Changes to a minibinder against Schizosaccharomyces pombe Tum1

The starting design is a helical minibinder of 81 residues, modelled with its first two helices against Tum1, a probable 3-mercaptopyruvate sulfurtransferase. All structures and outcomes here are computed predictions, and none was measured in an experiment.

Target sequence: MFSVGKKISFILPIKGVLQKLKDNAQKTVLLDATWYLPTDTKNGKKEYLESRLPGAQYFDIDEAKDHKNPLPHMLPPADEFASYVGKLGIDRNTNVIIYDRKGFFSSPRVFWTFKVFGHEHVFLFPNAFNAWKTEGLELETGEPRTPKPVVYEGAKLNKDLVASFDDIVKVIESPDAAGVHIVDARAHERFLGNVPESRPGLASGHIPTSINIPFTETTAAGITAPKPEEDLEKVFSSHGLTDKSVPIITSCGSGVTASVLFAALKECGFKDVRVYDESWSGYGKRANEDSSLLATGP

Starting design: DLTEVWKYIIMAYWLFELAREYLEEGKYDRALQLVNLALKYAHRAHELSKKYGHTDLAEEAKRMIEEIEKLRQEIEDAMQS

Predicted starting complex, target first:
């Protein structure tokens, strides 16, 4: 006897994207979620204004945030999320397909953001520009359209998808009783504490009890696309992640690459995955001031 | 095959709707560029449908061409106002 039902993937190849664009019963919006570090000379919004998948709107991770919090990219309040996406022409029943120019880098962060606020019809399109070109389809250039605003109803933060600093502290204070894996998406040398952090005032190291899976272990062709599900399962099992029911909290520098791990884990059927939204940007400052919060080495 | 025809039909429709939105915004040069691309894809779908013997799809593509040409004329008329 086999188990019931195949899972439905939220990661769409171009054929799946085209099928969503065909659906007359349900509106589809393409989102460009391209994002670069503040120190990068590239700018995602500037690139979006130059070219995009036809009809795409821009989701600005640095604008759709908690403006009262000095930490980078913190989730906005639910009503501000609703207002933001409503201005992009997105209501609760809209199919939202998210891509980024790097392939599979910042789009998972936006995917996670939609999931956190209860949006069910959200999908990822990795390697979008290359797939579009390979199919002989043209990009849109020039000034983008202005969508007609709609009302987004029912945005509510789902605490089951978000971890707080207090959640992290509970895990490290009683690791056996918590039964939670904390997974760090950062580069290995940052996890070990062997290199300084680029932001000032942050400790070098990692959250005690955490394991390191640099997010690039889950991607193919650099950061162009996620690995196939079979290979993702091998990556996770090689790090001791085999029980799909065990709670997982992902972390990184600022919550962007932790969301790549979130998407990869969910694709593999892990049932309880949260993103630690503060990530090292918040935690590392506290750990610099309190050595009981800091681990280094393997 | 059917996948190639289907791709161009979907994109022609998608671009046609975008061109209408640009026309409503008064962005006539953008609307014209998109409606011309929609027309290109609709013609490609029509040609491939005929080549592959998909008579019903060829008639659908022909109807799309007619609708797209009507929109292009509306855009051109608005540009000359």
């Amino acid at each position: 006897m086999f188990s019931v039902g195949k899972k439905i993937s939220f990661i769409l190849p171009i054929k799946g994207v085209l099928q969503k664009l065909k659906d007359n019963a349900q509106k589809t919006v393409l989102l460009d979620a391209t994002w670069y570090l503040p120190t990068d000379t590239k700018n995602g919004k500037k690139e979006y204004l130059e070219s995009r998948l036809p009809g795409a709107q821009y989701f600005d991770i640095d604008e759709a945030k908690d403006h009262k919090n000095p930490l980078p990219h913190m989730l906005p309040p639910a009503d501000e999320f609703a207002s933001y996406v409503g201005k992009l022409g997105i209501d609760r029943n809209t199919n939202v397909i998210i891509y980024d120019r790097k392939g599979f880098f910042s789009s998972p962060r936006v995917f996670w953001t939609f999931k956190v606020f209860g949006h069910e019809h959200v999908f990822l399109f990795p390697n979008a520009f290359n797939a579009w070109k390979t199919e002989g389809l043209e990009l849109e250039t020039g000034e983008p359209r202005t969508p007609k605003p709609v009302v987004y109803e029912g945005a509510k933060l789902n605490k089951d998808l978000v971890a707080s600093f207090d959640d992290i502290v509970k895990v490290i204070e009683s690791p056996d009783a918590a039964g939670v894996h904390i997974v760090d998406a950062r580069a290995h040398e940052r996890f070990l504490g062997n290199v300084p952090e680029s932001r000032p005032g942050l400790a070098s190291g990692h959250i005690p009890t955490s394991i390191n899976i640099p997010f690039t272990e889950t991607t193919a062709a650099g950061i162009t696309a996620p690995k196939p599900e079979e290979d993702l399962e091998k990556v996770f099992s090689s790090h001791g992640l085999t029980d799909k029911s065990v709670p997982i909290i992902t972390s990184c520098g600022s919550g962007v690459t932790a969301s790549v791990l979130f998407a990869a884990l969910k694709e593999c059927g892990f049932k309880d995955v949260r993103v630690y939204d503060e990530s090292w940007s918040g935690y590392g400052k506290r750990a610099n001031e309190d050595s009981s919060l800091l681990a280094t080495g393997p | 095959d059917l996948t190639e025809v289907w791709k161009y039909i979907i994109m022609a429709y998608w671009l046609f709707e975008l061109a209408r939105e640009y026309l409503e915004e008064g962005k006539y040069d953008r609307a014209l560029q998109l409606v011309n691309l929609a027309l290109k894809y609709a013609h490609r779908a029509h040609e491939l449908s005929k080549k592959y013997g998909h008579t019903d799809l060829a008639e659908e593509a022909k109807r799309m061409i007619e609708e797209i040409e009507k929109l292009r004329q509306e855009i051109e008329d608005a540009m000359q106002s």

On binder helix 1, Ile10, Met11 and Trp14 cover a largely nonpolar patch that includes target Leu18, Leu21, Trp132 and Leu137. Binder Tyr22, Glu25, Lys27, Arg30 and Tyr41 hydrogen-bond to the backbone of a target loop, from Glu138 to Thr146. Below, residues belong to the binder unless assigned to the target, and each variant is built on the running best.

1. Trp6 rests against target Lys22, and Met11 against target Leu18, Trp132 and Leu137. What does W6E+M11L do to the starting design? Prediction: It is expected to reduce affinity, and neither change is kept. The model cannot place the binder reliably. Branched leucine may fit the patch less well than flexible methionine, but this variant cannot separate the two changes.

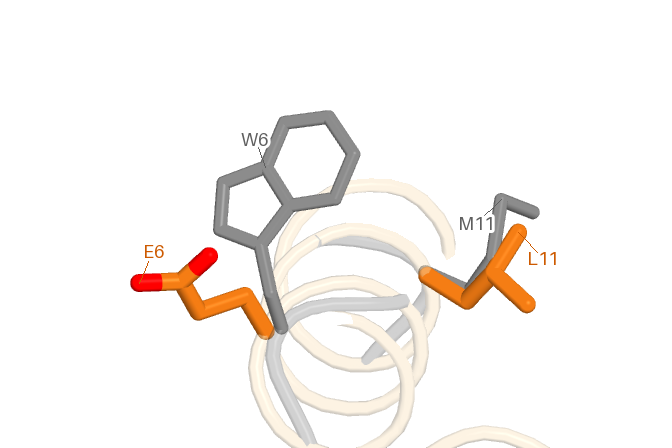
W6E+M11L is shown with the old binder laid onto the new pose; close-ups have old side chains in gray, new ones in orange and any target residues in blue. Only one of the repeated predictions is pictured each time, with dashes for its possible hydrogen bonds; the text follows the consensus of the predictions, so the two can differ.

2. Thr3, near the start of helix 1, makes no lasting contact with the target. How does T3L fare? Prediction: The modelled interface improves greatly, making this the running best. Leu3 only grazes target Lys15, which hardly explains so large a gain. Leucine favors a helix more than threonine does and may steady this end.

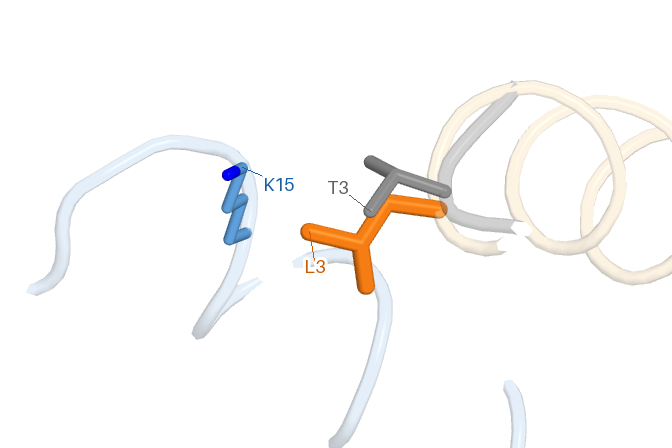
T3L is shown with target Lys15.

3. Leu3 grazes target Lys15 and Trp6 meets target Lys22, while Tyr41 on helix 2 touches target Leu137 and hydrogen-bonds to the backbone of target Glu138. What follows from L3T+W6E+Y41F? Prediction: Expected affinity is about the same, so the running best stays. The binder sits differently, and none of the three new residues keeps a consistent contact. The contacts do not explain why these losses are tolerated.

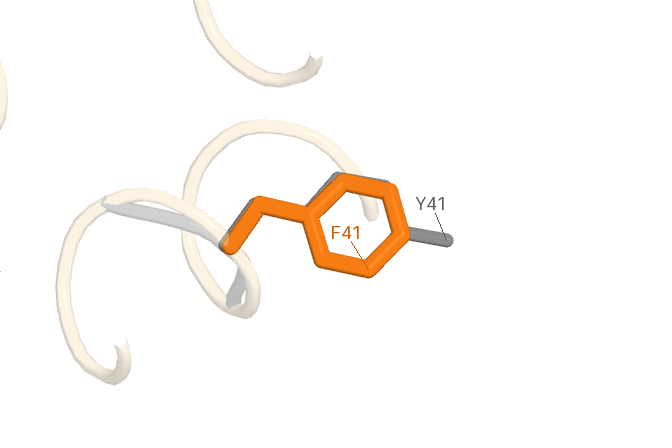
Y41F is shown with the old binder laid onto the new pose.

4. Leu37 on helix 2 lies against target Glu138, with Leu3 and Trp6 still at target Lys15 and Lys22. What is the effect of L3T+W6E+L37F? Prediction: This variant is far less likely to bind, by the model, and is dropped. No dependable placement emerges. Since variant 3 tolerates L3T+W6E, the likely difficulty is fitting a bulky ring at position 37 beside the target loop.

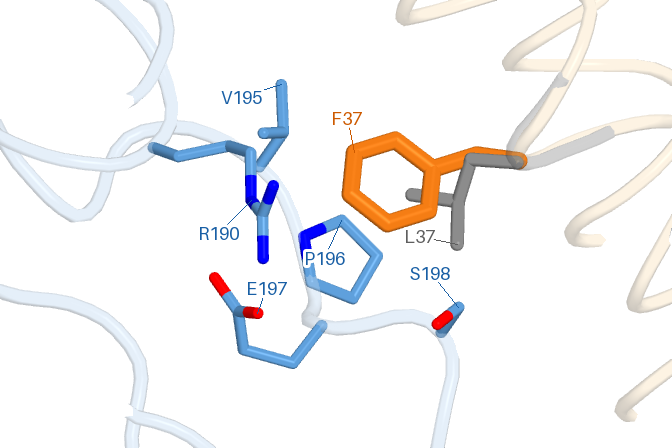
L37F is shown with target Arg190 and Val195 to Ser198, the old binder laid onto the new pose.

5. From the same contacts with target Lys15, Lys22 and Glu138, what does L3T+W6E+L37I do? Prediction: The modelled interaction is essentially unchanged, and the running best stands. Thr3 loses contact, Glu6 brushes target Lys22, Ile37 lies against target Glu138, and Tyr22 gains a hydrogen bond to the backbone of target Glu143. Only position 37 differs from variant 4, so isoleucine suits it much better than phenylalanine, probably because it matches leucine in size.

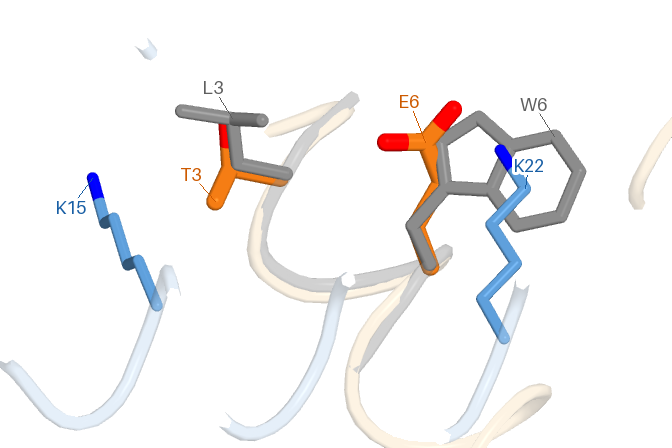
L3T+W6E is shown with target Lys15 and Lys22.

6. With Leu3 near target Lys15 and Trp6 against target Lys22, how does L3T+W6Y turn out? Prediction: The modelled interface deteriorates sharply, and the changes are discarded. Thr3 contacts target Lys15, but Tyr6 finds no regular partner. Undoing T3L could account for the loss. Variants 3 and 5 also undo it, which suggests that their Glu6 compensates in a way tyrosine does not.

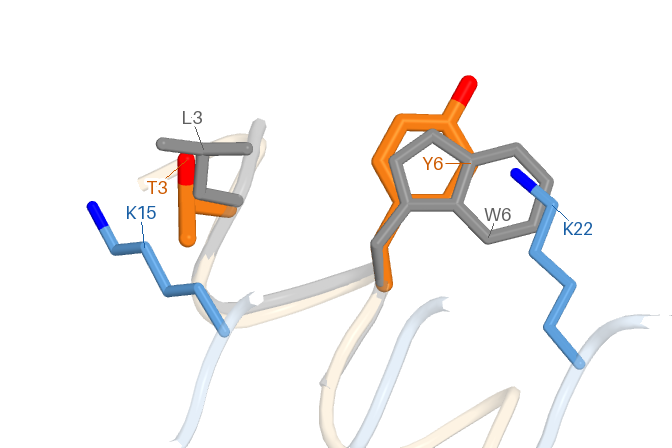
L3T+W6Y is shown with target Lys15 and Lys22.

7. Leu3 just reaches target Lys15, and its neighbor Glu4 has no stable target contact. What comes of L3M+E4R? Prediction: The variant is predicted to bind more tightly and becomes the running best. Met3 settles against target Lys15 and Tyr8 against target Leu137, while Arg4 has no steady partner. Lys7 loses its packing with target Leu18 and Leu137, as does Glu25 with target Arg145. Methionine's reach may help, as may the reversed charge at position 4, but neither is tested alone.

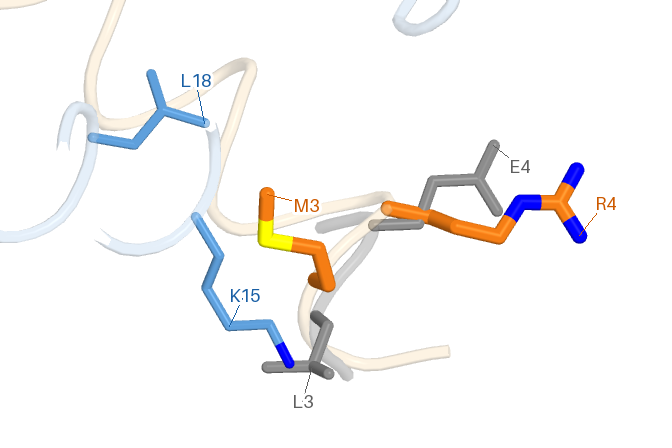
L3M+E4R is shown with target Lys15 and Leu18.

8. In this running best, Trp6 no longer holds a consistent target contact. What does W6E do by itself? Prediction: It is expected to enhance affinity slightly and is carried forward. Glu6 lightly touches target Lys22. An acid near that lysine plausibly serves better than a large ring with no partner.

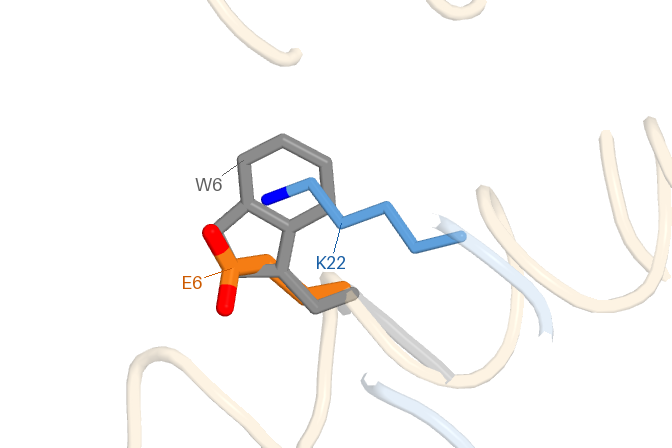
W6E is shown with target Lys22.

9. Met3 contacts target Lys15, Arg4 has no regular partner, and Leu15, midway along helix 1, rests on target Pro54. How does M3T+R4E+L15M compare? Prediction: The modelled interaction gets weaker, so nothing is kept. Thr3 only skims target Lys15, and Met15 stays on target Pro54. Tyr8 leaves target Leu137 and binder Leu18 leaves target Arg145, although Lys7 regains target Leu18 and hydrogen bonds form to target Asn24 and Thr146. Reverting positions 3 and 4 may explain the loss, leaving the effect of L15M uncertain.

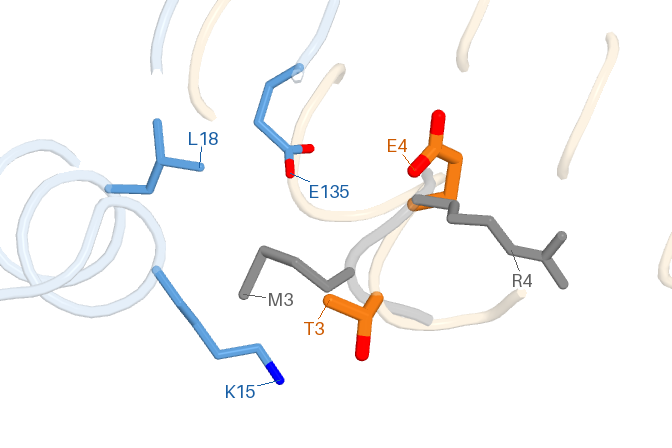
M3T+R4E is shown with target Lys15, Leu18 and Glu135.

10. Tyr41 touches target Leu137 and bonds to the backbone of target Glu138, while Met3 meets target Lys15 and Arg4 remains free. What happens with M3T+R4E+Y41W? Prediction: The variant is predicted to bind far more weakly and is set aside. The model finds no trustworthy arrangement. The loss exceeds that of variant 9, which shares both reversions, suggesting that tryptophan's bulk or its lack of a hydroxyl is costly here.

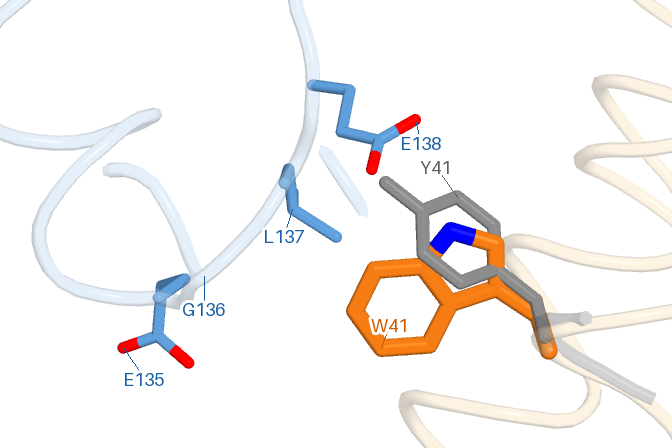
Y41W is shown with target Glu135, Gly136, Leu137 and Glu138.

11. Leu34 on helix 2 makes only glancing contact with target Glu140. What does L34M do? Prediction: Modelled affinity stays about level, and the running best is unchanged. Met34 lies more fully against target Glu140, Leu2 meets target Glu135, and Lys27 hydrogen-bonds to target Thr146. These added contacts apparently contribute little.

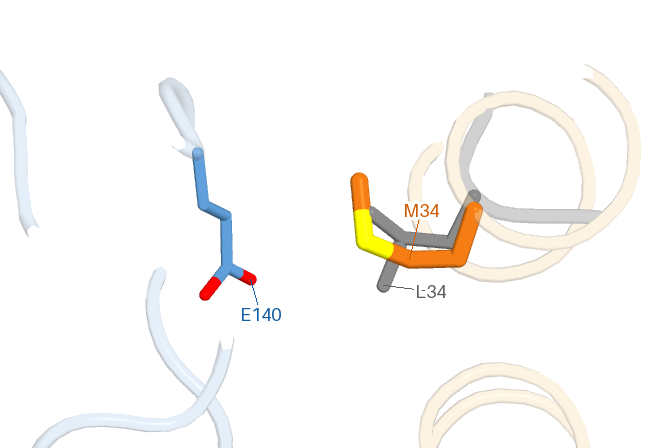
L34M is shown with target Glu140.

12. Met3 sits against target Lys15. What is the result of M3Y? Prediction: The variant is about as likely to bind, by the model, and Met3 stays. Tyr3 contacts target Lys15, Leu18 and Glu135, hydrogen-bonding to the last, and Lys27 bonds to target Thr146. Such bonds may merely replace bonds to water, giving little net gain.

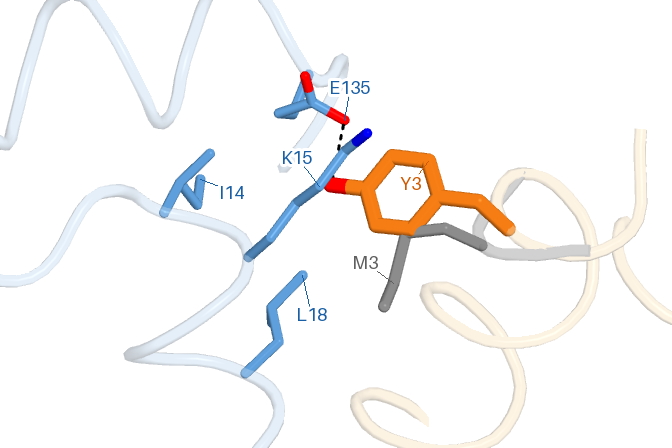
M3Y is shown with target Ile14, Lys15, Leu18 and Glu135.

13. Leu34 grazes target Glu140, and Arg72 on helix 3 has no lasting target contact. How does L34M+R72L fare? Prediction: The modelled interaction gets stronger, and this becomes the running best. Met34 rests on target Glu140 and Lys27 bonds to target Thr146, both as in variant 11, while Leu72 stays off the interface. That comparison points to R72L, at least alongside Met34. The contacts do not explain it, but leucine may stabilize the binder's own fold.

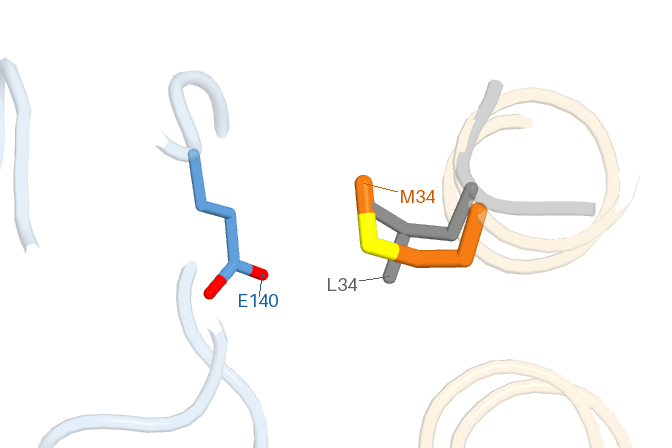
L34M is shown with target Glu140.

14. Leu37 lies against target Glu138. What does L37N bring? Prediction: It is expected to reduce affinity, so Leu37 is retained. Asn37 scarcely reaches target Glu138, and Tyr22 and Arg30 lose their hydrogen bonds to the backbone of target Glu143 and Thr141, respectively. A smaller, polar side chain probably supports the target loop less well than leucine or isoleucine.

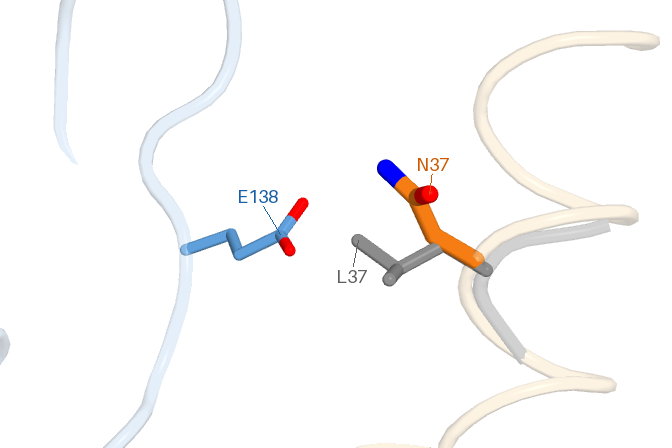
L37N is shown with target Glu138.

The best design overall is variant 13, which carries T3M+E4R+W6E+L34M+R72L relative to the start. It is predicted to bind far more tightly than the starting design, and its interface is modelled with confidence.

Final design: DLMRVEKYIIMAYWLFELAREYLEEGKYDRALQMVNLALKYAHRAHELSKKYGHTDLAEEAKRMIEEIEKLLQEIEDAMQS

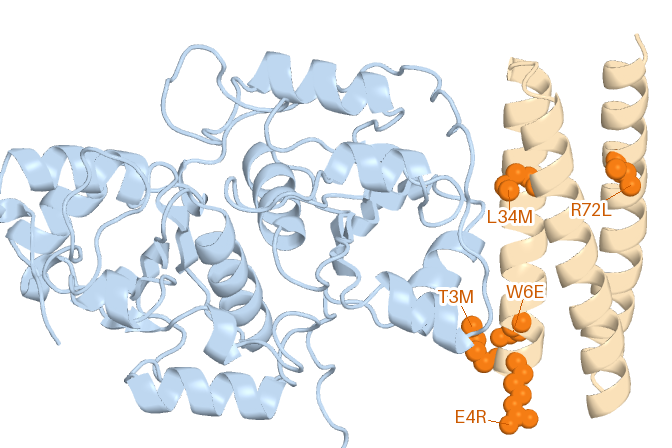
The final complex is shown with the target in pale blue, the binder in pale orange and the side chains that differ from the start as orange spheres.

For this target, the predictions favor a nonpolar helix face beside a polar grip on the target loop. Ile10, Met11 and Trp14 cover the patch around target Leu18 and Leu21, while binder Leu15 and Leu18 cover target Pro54. Tyr22, Glu25, Lys27, Arg30 and Tyr41 bond to the loop backbone. Salt bridges join Lys7, Lys27, Arg30 and Lys40 to target glutamates, and Glu21 and Glu24 to target Arg145 and Lys148. Most of these positions are never varied, so their importance is inferred from contacts.

Among the varied positions, the predictions favor methionine or tyrosine at 3 with arginine at 4, glutamate at 6 by a small margin, leucine or isoleucine at 37, and leucine at 72 alongside methionine at 34. They disfavor phenylalanine and asparagine at 37. Threonine at 3 generally looks less favorable, while the case against leucine at 11, tyrosine at 6 and tryptophan at 41 rests only on combined changes. Extra contacts alone do not ensure a predicted gain, and positions with little or no target contact can still matter.